User: The target is a CARD domain-containing protein from common carp, and the binder is a nanobody.

Target sequence: MASTQQSAQEFLGNGHNLLTGSHLNCDPVIEALNQCKFFKTEDLNSIESADITQDKIKIILDLVISKGEEACYKFLKILDKKR

Starting nanobody: QVQLVESGGGLVQAGGSLRLSCVVSGSISSSNIMGWYRQAPGKQRELVAAITSGGLTMYVDSVKGRFTISKDNAKKTVYLQMNSLKPEDTADYFCNLLPLSPGSPSVWGQGTQVTVSS

A model of the two together, with the target as the first chain:
């Protein structure tokens, strides 16, 4: 009867190329996540090393997915509030 | 209990258009993401387009400029307008709702078939 729930982590994995191909302004998303103590300095350095927006989004998504389910829900909630 | 019902699929010639609908029944959280996925025979299901409850839309590159996701909150319906259809768009199309509350189950529709003939 029950299909397995799609989780936030699964959504981000499935949607990796949607988000990397979008024209999201990364700066408000990075700022919001940093205010929640989401990123360490090392994480921010990795994001800032990217030359183009698509690479920044890819690094952000990889970091968020690697931090687990709770982090993925926080990311998506921030994305939902930022237009 | 939340249920999703897709409709609007069918057979269409290449270059044609279809509009898919996904009607939500039941109570849904105010914070959620709805997405359209597709699965071609022998392939894995892939996310095609998504819309957040706040209105942000996202698309894979292969459908940008051709597909538009939208919603009508009064009708509790999410749409996928599919223009300039190509044979490679042939697939089962599924609607998904992901509540942005941990512990709340995601929901799948049963799908609607889109067949694009050359």

Where is the site?

Model: It spans a largely helical surface, including the target's Phe11, Leu18, Leu19, Leu76, Leu79 and Asp80, and loop residues such as Gln6 and Leu24. Numbering is sequential along each chain, with no antibody scheme. All structures and binding changes here come from computation, not from experiment.

User: Does the nanobody mutant I33S, S104P retain, exceed or fall short of the binding of the starting design, our incumbent?

Model: It is predicted to fall short. Ile33 in CDR1 rests against the target's Phe11 and Leu76, while Ser104 in CDR3 has no consistent partner. The mutant cannot be placed reliably, perhaps because serine gives up that hydrophobic contact or proline constrains the loop.

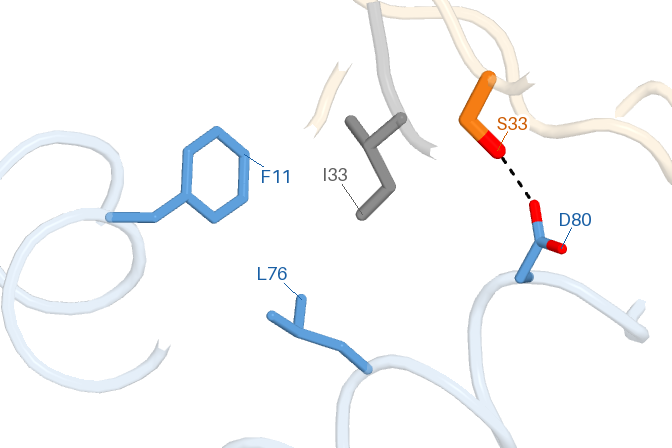
I33S beside target Phe11, Leu76 and Asp80, with the old side chain gray, the new one orange and target residues blue. Each close-up shows one of several predicted models, with close polar atoms joined by dashes; only those that persist from model to model count as bonds in the text.

User: Could A50H with P102K give a tighter hold?

Model: No, the predicted hold is far looser, with no dependable pose. Ala50 in CDR2 touches target Phe11, and Pro102 in CDR3 touches target Tyr73. Histidine may be too bulky there, though the lysine could also be responsible.

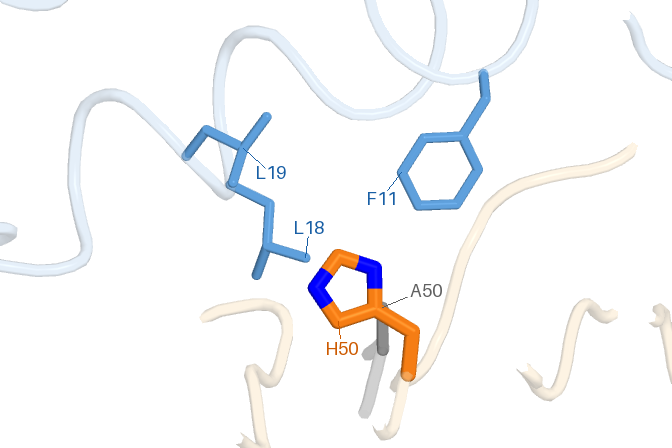
A50H near target Phe11, Leu18 and Leu19.

User: How do T52A, G54D and L56I affect affinity?

Model: Predicted affinity drops sharply, and the pose is uncertain. In the incumbent's CDR2, Thr52 hydrogen-bonds to target Asp80, the Gly54 backbone bonds to Asp80 and Arg83, and Leu56 meets target Leu24 and Leu79. Removing a hydroxyl and adding an acid near Asp80 could both hurt.

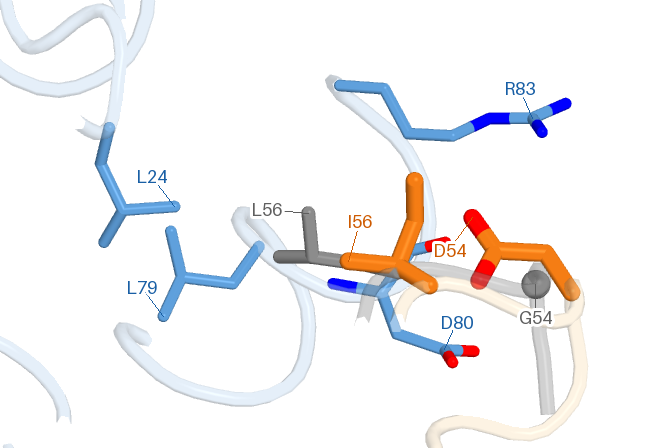
G54D and L56I with target Leu24, Leu79, Asp80 and Arg83.

User: Should G54S with M58N go into affinity maturation?

Model: No, the pair is predicted to undermine binding. Met58 in CDR2 covers target Leu18 and Leu19, which a short, polar asparagine would probably do poorly. Without a trustworthy pose, the serine's part is unclear.

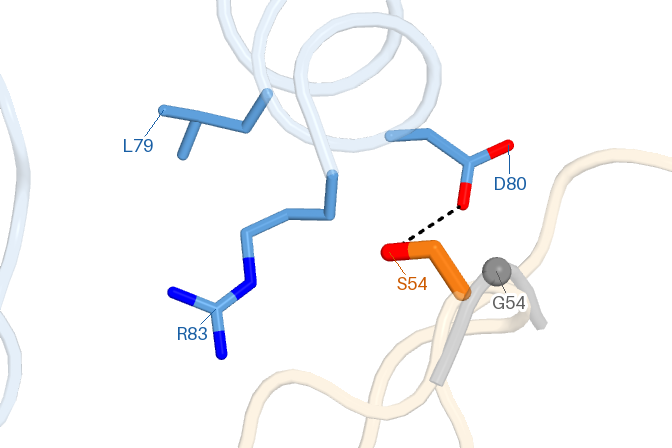
G54S near target Leu79, Asp80 and Arg83.

User: Is S53I with G54Q an improvement?

Model: No, it is a predicted step backward. Gln54 keeps the backbone bonds to target Asp80 and Arg83, but Ile53 only grazes Asp80, losing both hydrogen bonds Ser53 makes to it. The nanobody's Ser31 also loses its bond there, so weaker anchoring on this acid may be the cause.

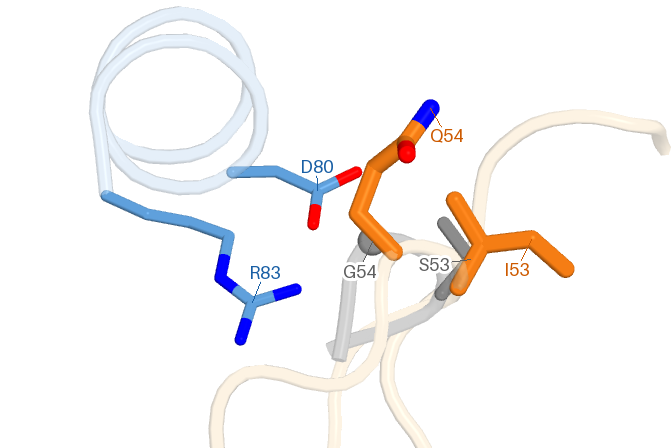
S53I and G54Q with target Asp80 and Arg83.

User: How does G54S, M58N and P105S compare with the incumbent?

Model: Its computed binding falls short, again without a reliable pose. Pro105 in CDR3 normally lies against target Gln5. The other two mutations already fare worse without P105S, so this says little about the proline.

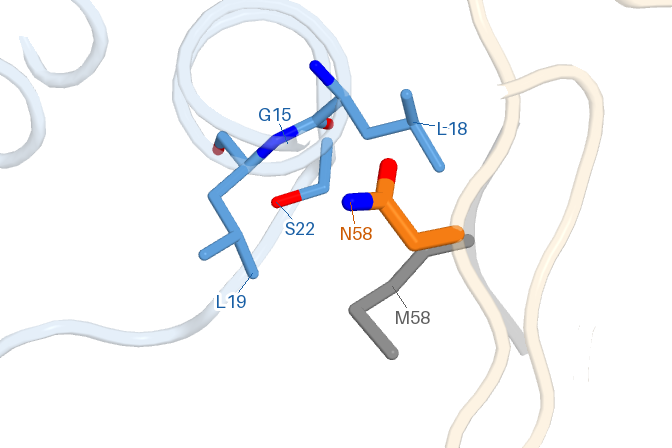
M58N, laid onto the earlier design's pose, near target Gly15, Leu18, Leu19 and Ser22.

User: Could L56Y, P102A and S104G tighten the hold?

Model: No, the modelled hold stays similar, so the incumbent remains. Tyr56 gives up target Leu24, keeps Leu79, reaches Arg83 and hydrogen-bonds to Ser22. Ala102 loses the proline's contact with target Tyr73, while the Gly104 backbone gains a bond to it. These exchanges may cancel out.

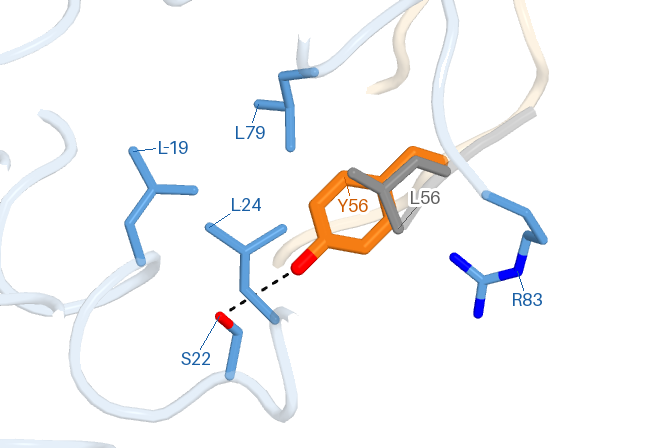
L56Y among target Leu19, Ser22, Leu24, Leu79 and Arg83.

User: What do S53E and L56F do to affinity?

Model: Predicted affinity increases, making this mutant the incumbent. Phe56 adds target Leu19 to the leucine's partners, Leu24 and Leu79. Glu53 keeps the backbone bond to target Asp80 but replaces the serine's side-chain bond with a nearby like charge. The ring's wider hydrophobic coverage is the likelier benefit, though neither mutation is tested alone.

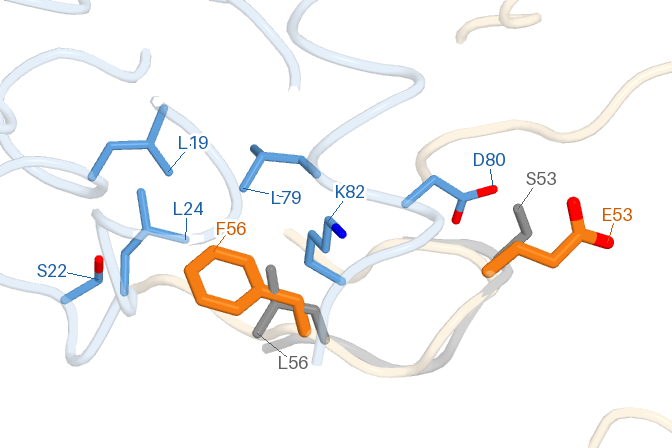
S53E and L56F with target Leu19, Ser22, Leu24, Leu79, Asp80 and Lys82.

User: Do S31R and L100F belong in the maturation round?

Model: Yes, they are predicted to boost binding, and both join the incumbent. In CDR1, Ser31 by now only brushes target Asp80, whereas the longer, positive Arg31 forms a salt bridge with it. In CDR3, Phe100 meets the same target residues as the leucine, Leu76, Lys77 and Asp80, possibly covering them more fully.

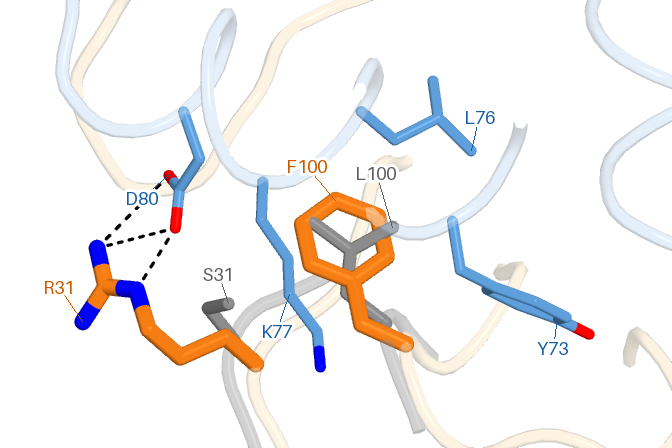
S31R and L100F with target Tyr73, Leu76, Lys77 and Asp80.

User: Does G54E, F100V and G103K improve on that?

Model: No, it is a large predicted step backward, with no credible pose. Glu54 brings an acid where the glycine bonds to target Asp80, Val100 shrinks a well-packed side chain, and Lys103 replaces a glycine that skims target Thr4 and Tyr73. Any of them could contribute.

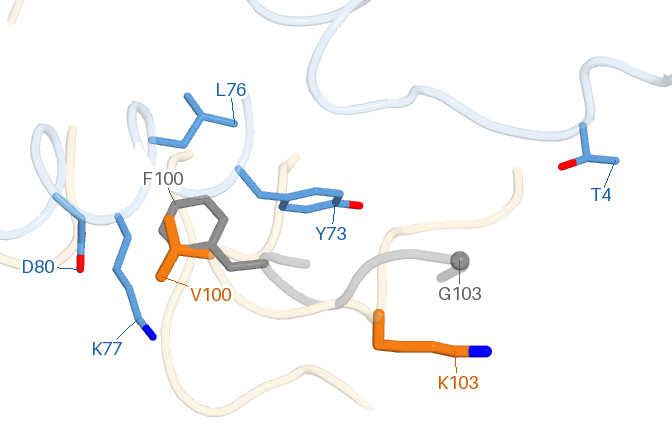
F100V and G103K near target Thr4, Tyr73, Leu76, Lys77 and Asp80.

User: Does I33V, T52F and G54N match, exceed or trail the incumbent's binding?

Model: It exceeds it in the prediction, and all three carry forward. Val33 keeps the contact with target Phe11. Where Thr52 touches target Leu79 and Asp80, Phe52 also reaches Phe11 and Leu76. Asn54 retains the glycine's bond to Asp80 and adds hydrogen bonds to the target backbone at Leu79, Asp80 and Lys81. Both a fuller hydrophobic center and these new bonds plausibly help.

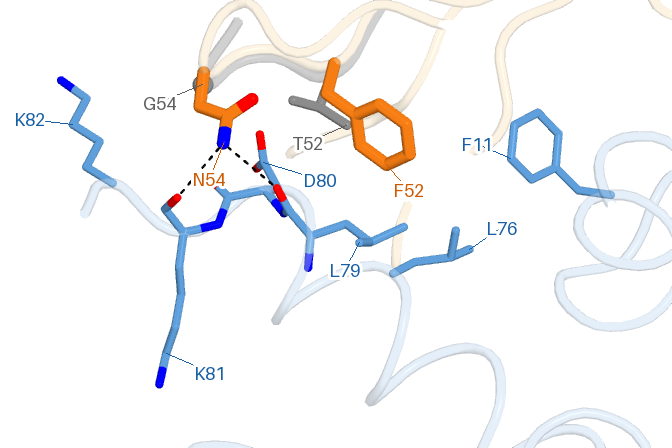
T52F and G54N with target Phe11, Leu76, Leu79, Asp80, Lys81 and Lys82.

User: Could F56Y, M58G and F100L strengthen the hold?

Model: No, the computed hold is much looser. Tyr56 bonds to target Ser22 but leaves Leu19 and Leu24, while Leu100 keeps the phenylalanine's partners. Gly58 all but abandons the methionine's contacts with target Phe11, Leu18 and Leu19. That gap is the main suspect, since the other two residues appear together in an earlier mutant that holds level.

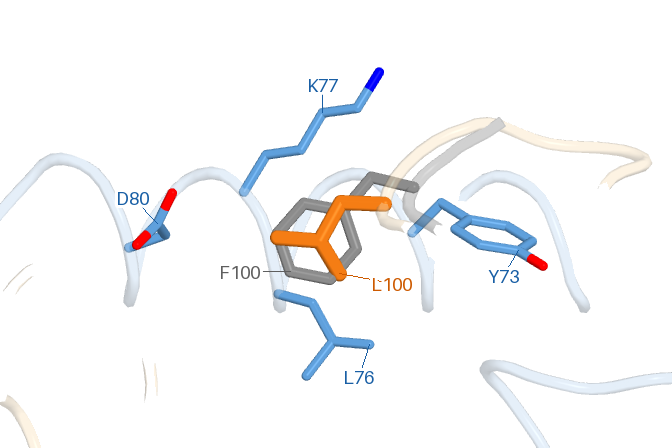
F100L beside target Tyr73, Leu76, Lys77 and Asp80.

User: What is the effect of V33I with P99I?

Model: Predicted affinity decreases. Ile33 adds target Leu76 to its Phe11 contact, and Ile99 in CDR3 hardly meets target Tyr73, just like the proline. The nanobody's Asn54 loses its bond to target Lys81, but the contacts offer no clear explanation.

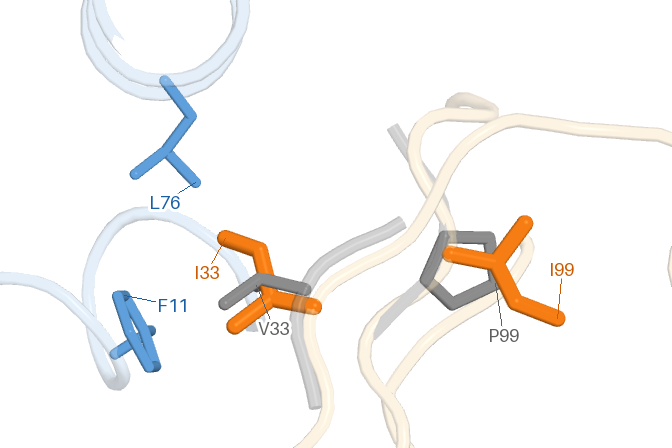
V33I and P99I, with target Phe11 and Leu76.

User: Should F56H and F100K go into maturation?

Model: No, they are predicted to undermine binding severely. His56 loses the ring's contacts with target Leu19, Ser22 and Leu24. Lys100 leaves target Leu76 and Asp80 and only skims Tyr73 and Lys77, and the nanobody's Arg31 loses its salt bridge. Polar replacements seem poorly suited to these leucine-bearing patches.

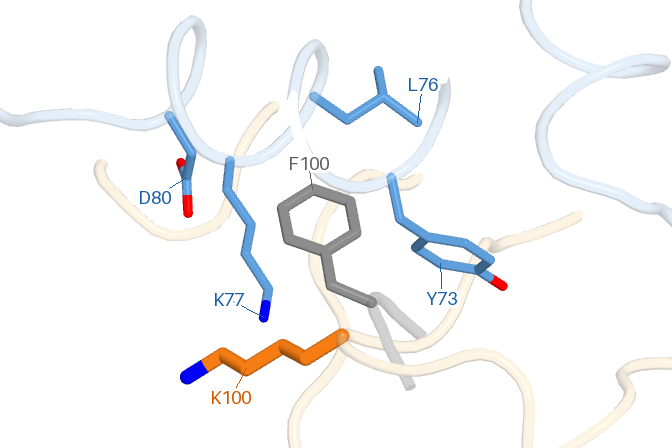
F100K near target Tyr73, Leu76, Lys77 and Asp80.

User: Is N54R, L98F and P99D an improvement?

Model: No, it is a modelled step backward. Phe98 in CDR3 extends the leucine's contacts from target Ser7 and Phe11 to Gln6, Ala8 and Leu76, while Asp99 finds no stable partner. However, Arg54 lacks the asparagine's side-chain bonds to the target backbone, and the Arg31 salt bridge disappears. Those losses may outweigh the extra packing.

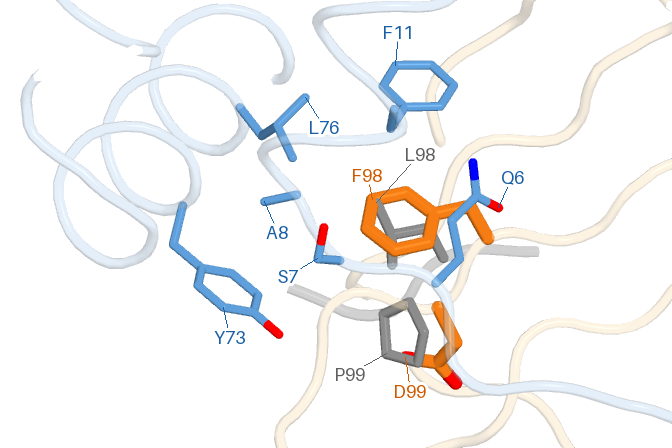
L98F and P99D with target Gln6, Ser7, Ala8, Phe11, Tyr73 and Leu76.

User: Does R31Y with P105D retain the incumbent's binding?

Model: It is expected to fall short. Neutral Tyr31 cannot replace the salt bridge to target Asp80, and Asp105 mostly loses the proline's contact with target Gln5. Either loss could matter.

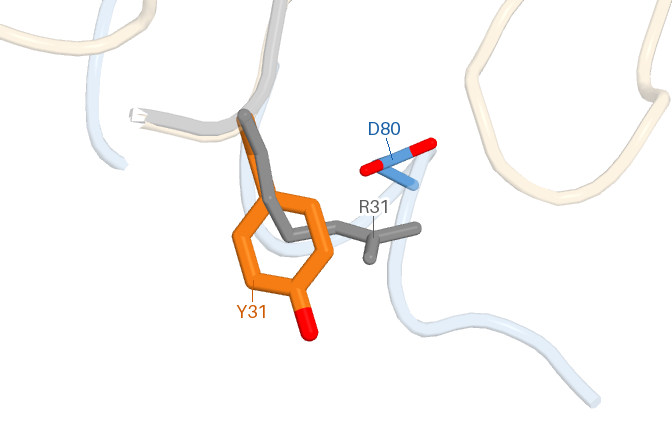
R31Y beside target Asp80.

User: Could F52T, N54G and F56L give a tighter hold?

Model: No, restoring these starting residues gives a far looser predicted hold. Thr52 bonds to target Asp80 but loses Phe11, Leu76 and Leu79. Gly54 keeps only its backbone bond to Asp80, and Leu56 trades target Leu19, Ser22 and Leu24 for Leu79 and Arg83. This supports the three incumbent residues as a group.

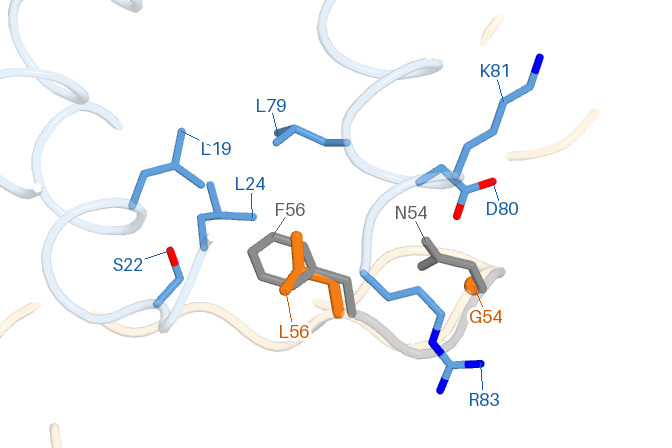
N54G and F56L with target Leu19, Ser22, Leu24, Leu79, Asp80, Lys81 and Arg83.

User: Which design comes out best, and what does this target want?

Model: The best carries S31R, I33V, T52F, S53E, G54N, L56F and L100F. Its modelled interface is confident, and it is predicted to bind far better than the start.

Final nanobody: QVQLVESGGGLVQAGGSLRLSCVVSGSISSRNVMGWYRQAPGKQRELVAAIFENGFTMYVDSVKGRFTISKDNAKKTVYLQMNSLKPEDTADYFCNLLPFSPGSPSVWGQGTQVTVSS

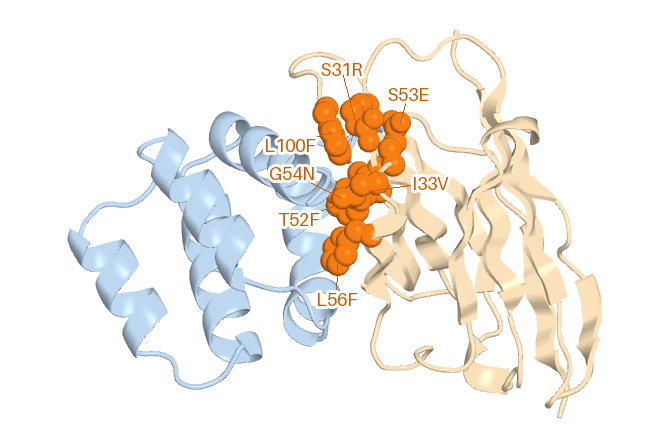
The whole final complex, target pale blue and nanobody pale orange, with side chains that differ from the start as orange spheres.

The predictions favor broad hydrophobic coverage: nanobody Phe52 over target Phe11, Leu76 and Leu79, Phe56 over Leu19 and Leu24, Met58 over Phe11, Leu18 and Leu19, and Phe100 against Leu76 and Lys77. The nanobody's compact Val33 and Ala50, with Leu47 and Leu98, also surround target Phe11.

Around target Asp80, they favor Arg31 for a salt bridge and Asn54 for hydrogen bonds to the target backbone. The nanobody's Tyr37, Asn96 and Ser106 bond to target Gln6, though these go untested.

They disfavor small or polar residues at nanobody positions 58 and 100, histidine at 50 or 56, and acids at 54, although glutamate is tolerated at 53. Because every mutant combines mutations, each single-position preference remains an inference.